Student: Which surface does this minibinder cover on its target, a regulatory protein from the Terrabacteria group?

The target's sequence: MMIKEENTVDVRPFAFAMSLIEGKWNMYILFWLWKREVMRYGELKRELGKITHKMLSTQLKHLENNNLIVRKEYPQVPPKVEYFLSPKGLTLMPVLESLCAWGKEHTTDKQQEETAAPSSQEKGTRFS

The starting binder's sequence: SPEAERLRERIRELEKLLAILAAEINEMLETNKASKEEIRSTIKKMLKAIQERERAKRELAALQ

Folding the sequences together gives this model.
């Protein structure tokens, strides 16, 4: 009987994708490089806020080792290092865009304010 | 269908453009002659081409 056993789910493509992007900070790093294009380490640390130096360094190395970002070091004194999305990393951005759209569709305004950076008294301005 | 063939041709064109832009990024990595503004411009062109390709792929899938 040649009826396939394709009723089993092949998880390997999903597991591979998750291994690249999982973790608290990886998707935030990719998000900011998507929005700002080219950033120095200090700029990334400021945008991410509470990330430790050790964690940011570890996550940047992970993303670089998987060819999702590029680390460009300029041979000057003091050395300048910049990060940007690689061509492979750029192909992931439609997925991130869909995730953001899903998030916007499935959260309330209160939930979005609770996950946002620090509140201010002027947060009530509408923007969509 | 003629619409599907136009979309397939558009996708091929965008893939050729993406290959060129990826090669530009790689050259910028191998030299120190590209400015931050040139890197940004190339990244923006790649992102736009990727978005256009994904749209064309969705439209093509809707026809089939």
């Amino acid at each position: 009987m040649m009826i396939k056993e394709e009723n089993t789910v092949d998880v390997r493509p999903f597991a591979f994708a998750m291994s690249l992007i999982e973790g608290k900070w990886n998707m935030y790093i990719l998000f900011w490089l998507w929005k700002r294009e080219v950033m120095r380490y200090g700029e990334l640390k400021r945008e991410l806020g509470k990330i430790t130096h050790k964690m940011l360094s570890t996550q940047l190395k992970h993303l670089e080792n998987n060819n999702l970002i590029v680390r460009k070091e300029y041979p000057q004194v003091p050395p300048k290092v910049e990060y940007f999305l690689s061509p492979k990393g750029l192909t992931l951005m439609p997925v991130l865009e869909s995730l953001c759209a899903w998030g916007k569709e499935h959260t309330t305004d209160k939930q979005q304010e609770e996950t946002a950076a620090p509140s201010s008294q002027e947060k009530g301005t509408r923007f969509s | 269908s003629p619409e599907a063939e136009r979309l397939r041709e558009r996708i091929r064109e965008l893939e050729k453009l993406l290959a060129i832009l990826a090669a530009e990024i790689n050259e910028m990595l191998e030299t120190n002659k590209a400015s931050k503004e040139e890197i940004r411009s190339t990244i923006k062109k790649m992102l736009k081409a990727i978005q256009e390709r994904e749209r064309a792929k969705r439209e093509l899938a809707a026809l089939q």

Tutor: Two binder helices cover a largely nonpolar patch that includes the target's W34, V70, F84, P87, L90 and P94, with acidic E37, E82 and E97 alongside. Every structure and binding effect we discuss is computed rather than measured.

Student: The binder's R40 rests against target E37 and V38, forming a salt bridge with E37. Is R40N a predicted gain, loss or neutral change for binding?

Tutor: A loss. The variant has no reliably modelled pose, but asparagine is short and uncharged, so it probably cannot replace arginine's contacts.

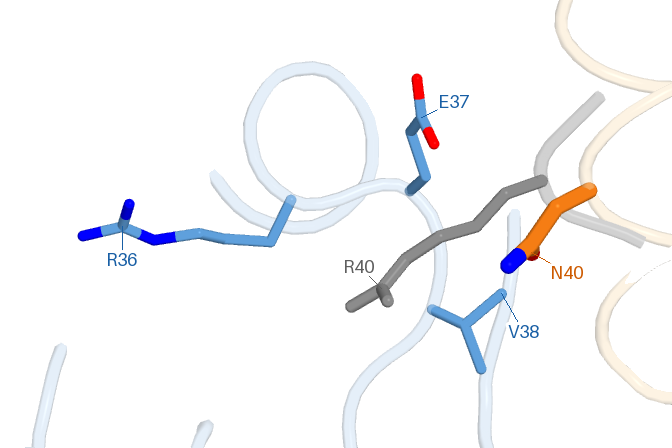
R40N near target R36, E37 and V38, with the old side chain gray, the new one orange and target residues blue. These views use one predicted model apiece and draw its polar contacts as dashes; a bond that most other predictions lack is treated as absent in the text.

Student: Binder M46 lies against target P87 and L90. True or false: with M46V, predicted binding falls below the running best.

Tutor: True, far below, and the binder's placement is uncertain. Valine may be too short to cover this patch.

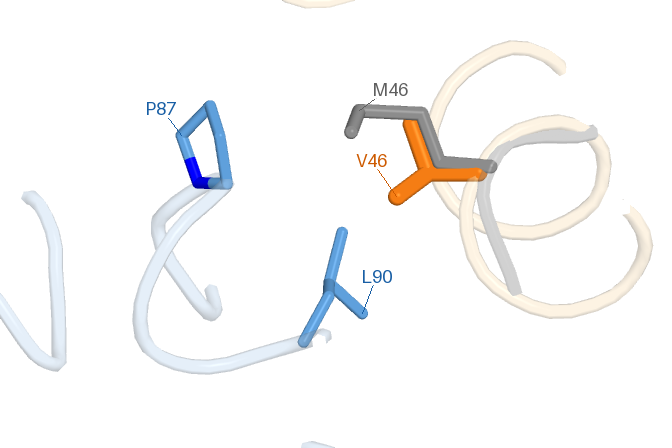
M46V laid onto the earlier design's pose, beside target P87 and L90.

Student: Suppose R40Y replaces the arginine touching target E37 and V38. Would we expect a poorer binder?

Tutor: Yes, a poorer one, without a dependable pose. A large ring apparently cannot stand in for a flexible, positive side chain.

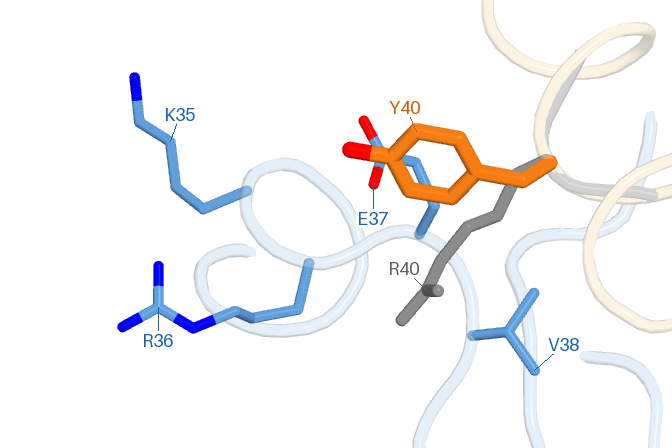
R40Y laid onto the earlier design's pose, near target K35, R36, E37 and V38.

Student: Binder M28, in the first helix, only grazes target K72. Is M28Q a gain, a loss or neutral?

Tutor: A predicted loss. No clear pose emerges, and so faint a contact does not explain the result.

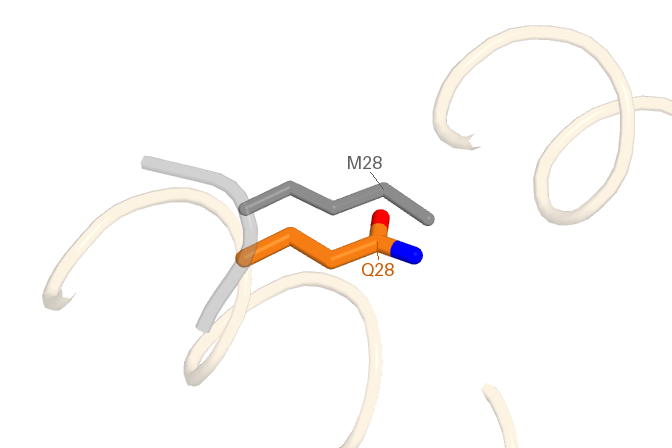
M28Q, with no target residue close enough to draw.

Student: Binder K36, in the second helix, touches target V38 and forms a salt bridge with E82. True or false: K36S weakens predicted binding.

Tutor: False; it improves, making this the running best. Serine meets target Y74 and hydrogen-bonds to E82. Binder N32 and I39 gain contacts with target K72, while binder I39, I43 and I50 lose V38, L90 and T91 respectively. A small polar residue may let this end settle more favorably.

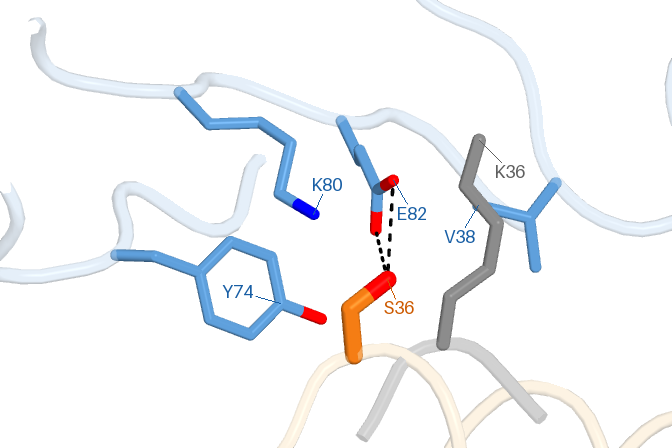
K36S among target V38, Y74, K80 and E82.

Student: Binder S35, in the loop, brushes target Y74. Would S35H make a poorer binder?

Tutor: No, it is predicted to be about as good. Histidine also only skims Y74, which may be why little changes. S35 stays.

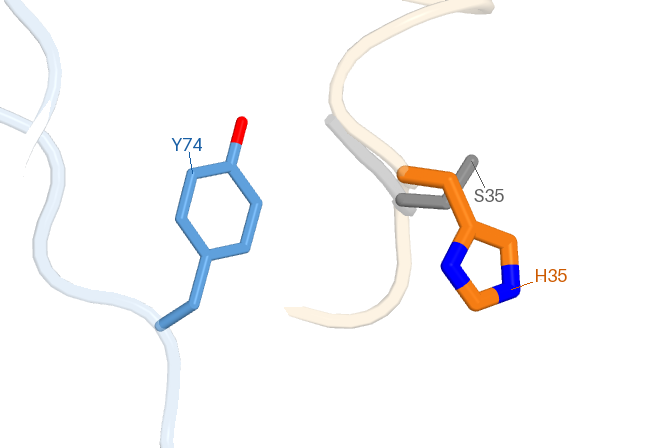
S35H beside target Y74.

Student: Binder K44 leans on target E37. How would you label K44R: gain, loss or neutral?

Tutor: Neutral in the predictions, so K44 stays. Arginine keeps the contact and adds a salt bridge with E37, whose benefit may be offset by the cost of shedding water.

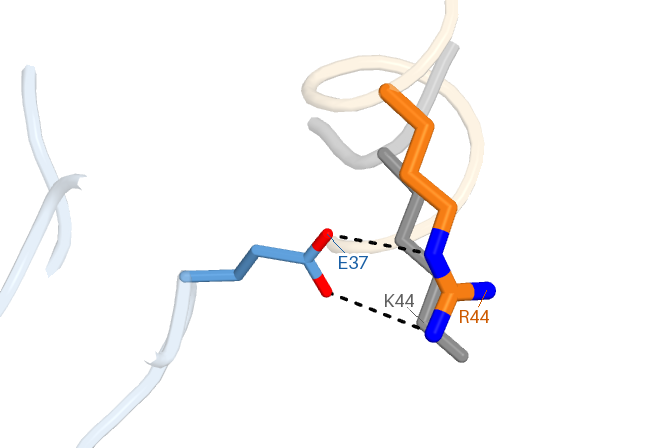
K44R beside target E37.

Student: Binder S36 touches target Y74 and hydrogen-bonds to E82. True or false: S36A is expected to bind less well than the running best.

Tutor: True. Alanine still meets Y74 but lacks the hydroxyl for E82, a likely cause. Binder R40 also loses a hydrogen bond to the backbone of target V38.

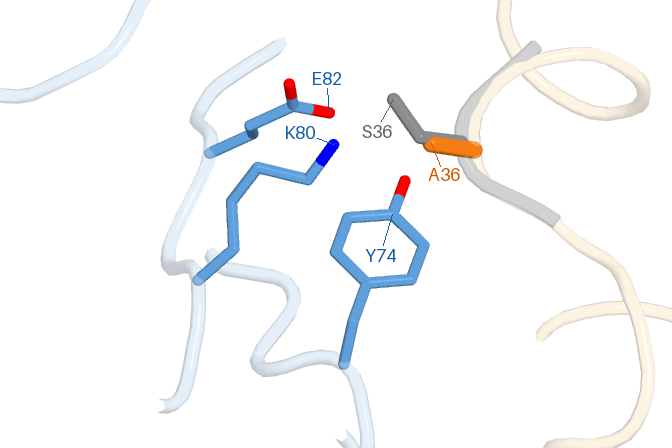
S36A near target Y74, K80 and E82.

Student: In the running best, R40 touches target V38 and bonds to its backbone. Suppose R40Q is present. Is predicted binding poorer?

Tutor: Yes, much poorer, with no trustworthy pose. Glutamine, asparagine and tyrosine can all form hydrogen bonds, so arginine's charge and reach seem to matter.

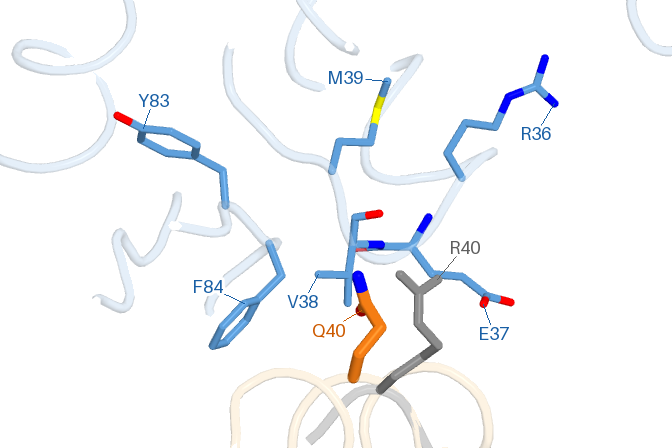
R40Q laid onto the earlier design's pose, with target residues including E37, V38 and F84.

Student: S36P replaces the serine contacting target Y74 and E82. Gain, loss or neutral?

Tutor: A computed loss. Proline keeps Y74 but, like alanine, cannot bond to E82, again suggesting that the hydroxyl matters. Binder I39 also loses target K72, and R40 loses its bond to the target's V38 backbone.

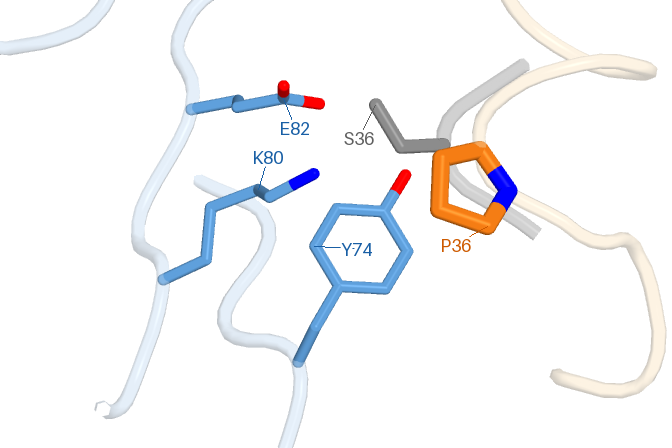
S36P near target Y74, K80 and E82.

Student: Binder L29, in the first helix, sits against target V70. True or false: L29I is predicted to bind less well.

Tutor: False; predicted binding is far better, and this becomes the running best. Isoleucine touches both V70 and F84 on the target. Binder I43 regains target L90, although R40 loses its bond to the target's V38 backbone. Branching nearer the backbone probably fits this nonpolar surface better.

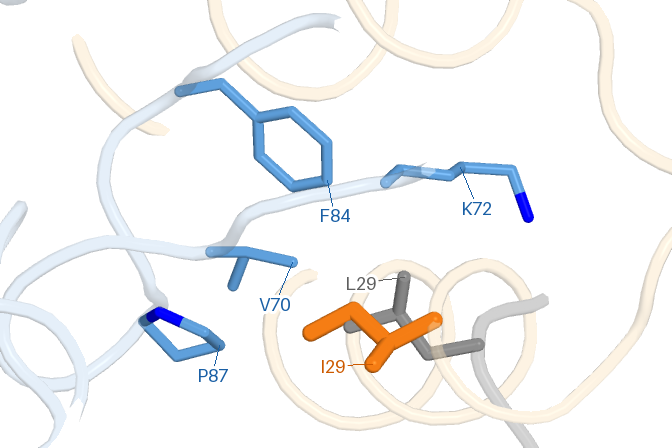
L29I among target V70, K72, F84 and P87.

Student: Binder Q51, in the second helix, just reaches target E97. Would Q51E make a poorer binder?

Tutor: No, about as good in the predictions. Glutamate puts like charges close together, but water may screen the repulsion from E97. Q51 stays.

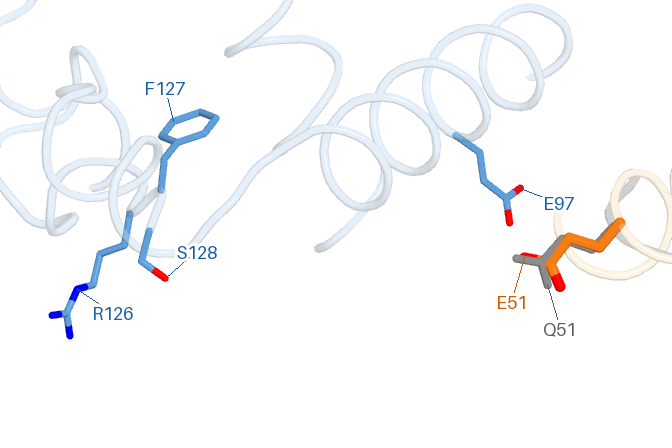
Q51E near target E97, R126, F127 and S128.

Student: M46Y replaces the methionine covering target P87 and L90. Which label does it get?

Tutor: A large predicted loss. Tyrosine keeps P87, but both it and binder I50 lose L90. New backbone hydrogen bonds from binder A34 and S36 to target K72 and Y74 do not compensate. Taken with valine, this suggests a need for methionine's slender, flexible shape.

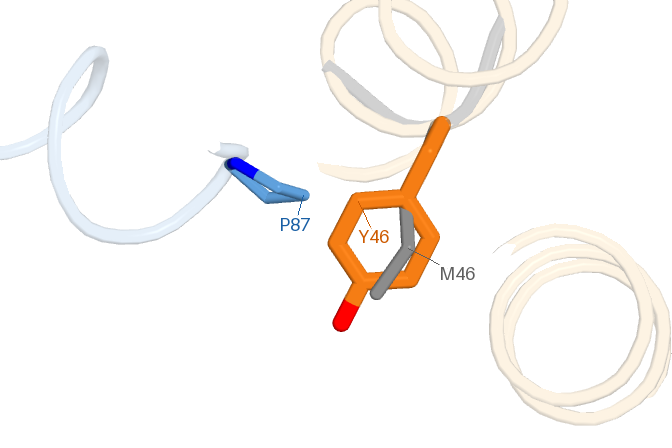
M46Y beside target P87, with the old binder laid onto the new pose.

Student: Binder L47, in the second helix, contacts target W34, L90 and M93. True or false: L47K lowers predicted binding.

Tutor: False; it improves, and K47 joins the running best. Lysine gives up L90 and M93 but keeps W34, hydrogen-bonds to the backbone of target W34 and K35, and forms a salt bridge with E37. Binder I50 and Q51 also gain W34, while R40 loses its contact and salt bridge with E37. Lysine's nonpolar stem and charged tip probably suit this border between greasy and polar surface.

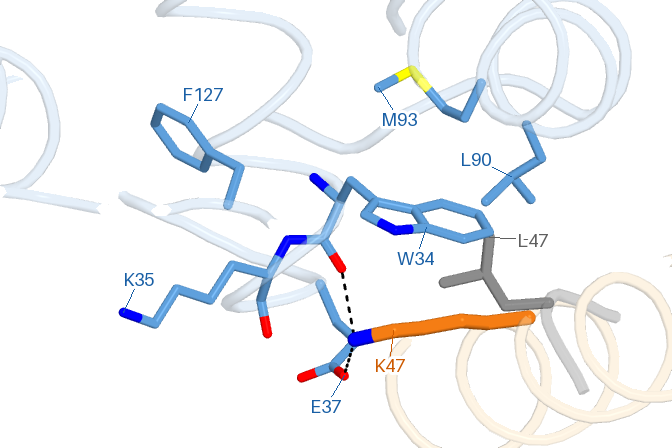
L47K with target residues including W34, K35, E37, L90 and M93.

Student: Binder I25, in the first helix, rests on target P87. Suppose I25L is present. Does binding suffer?

Tutor: No, it is predicted to hold about level. Leucine also touches P87, so either shape seems adequate. I25 stays.

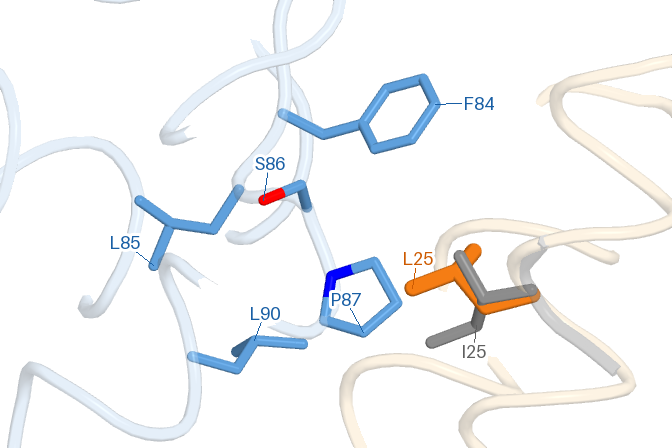
I25L near target F84, L85, S86, P87 and L90.

Student: Binder K47 engages target W34, K35 and E37. Is K47G a gain, a loss or neutral?

Tutor: A predicted loss. Glycine scarcely reaches W34, and binder R40's renewed salt bridge with E37 does not make up the difference. The missing side chain probably matters, and glycine may also loosen the helix.

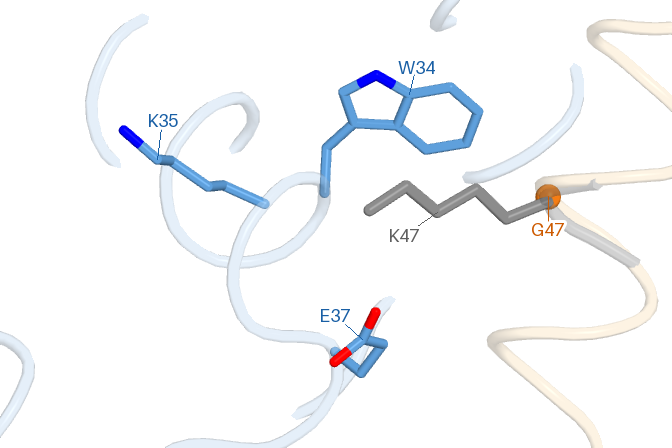
K47G near target W34, K35 and E37.

Student: Binder A22, in the first helix, touches target P87. True or false: A22S is expected to bind less well than the running best.

Tutor: False; it is expected to bind about as well. Serine keeps P87, and binder A34 gains a backbone hydrogen bond to target K72. Either small residue seems to fit, and A22 stays.

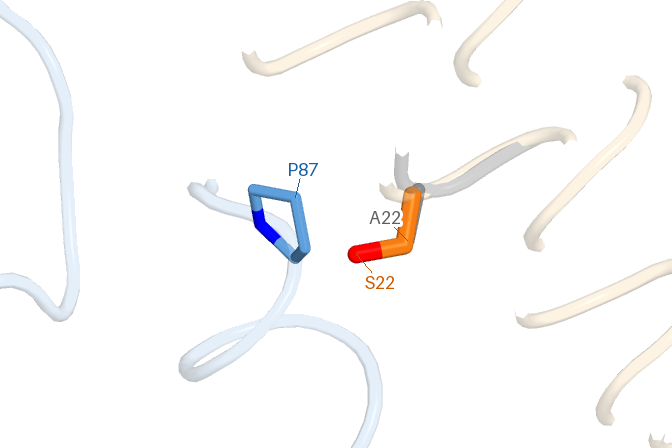
A22S beside target P87.

Student: Which design ranks highest overall?

Tutor: The one carrying L29I, K36S and L47K. It is predicted to bind far better than the start, and its interface is modelled with confidence.

Its sequence: SPEAERLRERIRELEKLLAILAAEINEMIETNKASSEEIRSTIKKMKKAIQERERAKRELAALQ

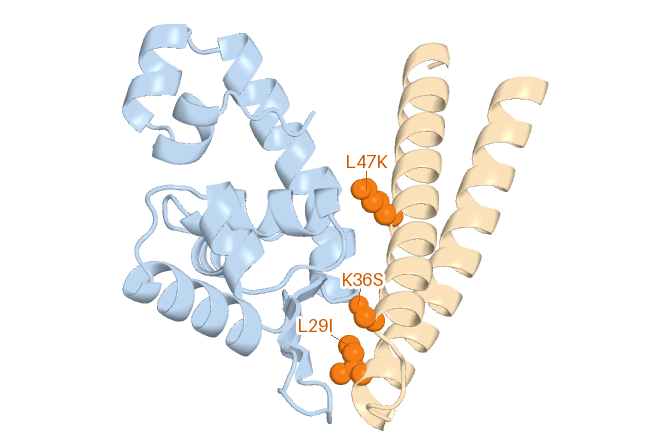
The final complex, with the target pale blue, the binder pale orange and the side chains changed by L29I, K36S and L47K as orange spheres.

Student: What does this target want from a binder?

Tutor: The predictions favor a closely fitted nonpolar center. Binder I29 meets target V70 and F84, supported on F84 by binder I39 and I43. Binder M46 covers target P87 and L90, and binder I50 lies against target W34, L90, T91 and P94. Shape matters: isoleucine far outranks leucine at binder position 29, although either serves at 25, just as alanine or serine serves at 22.

Around that center, they favor particular polar side chains on the binder: a small hydroxyl at 36 for target E82, arginine at 40 beside target V38 and the nearby backbone, and lysine at 47 to lie along target W34 and reach E37.

They argue against valine or tyrosine at binder position 46, uncharged replacements at 40, alanine or proline at 36, glycine at 47 and glutamine at 28. An added salt bridge or hydrogen bond does not by itself ensure better predicted binding.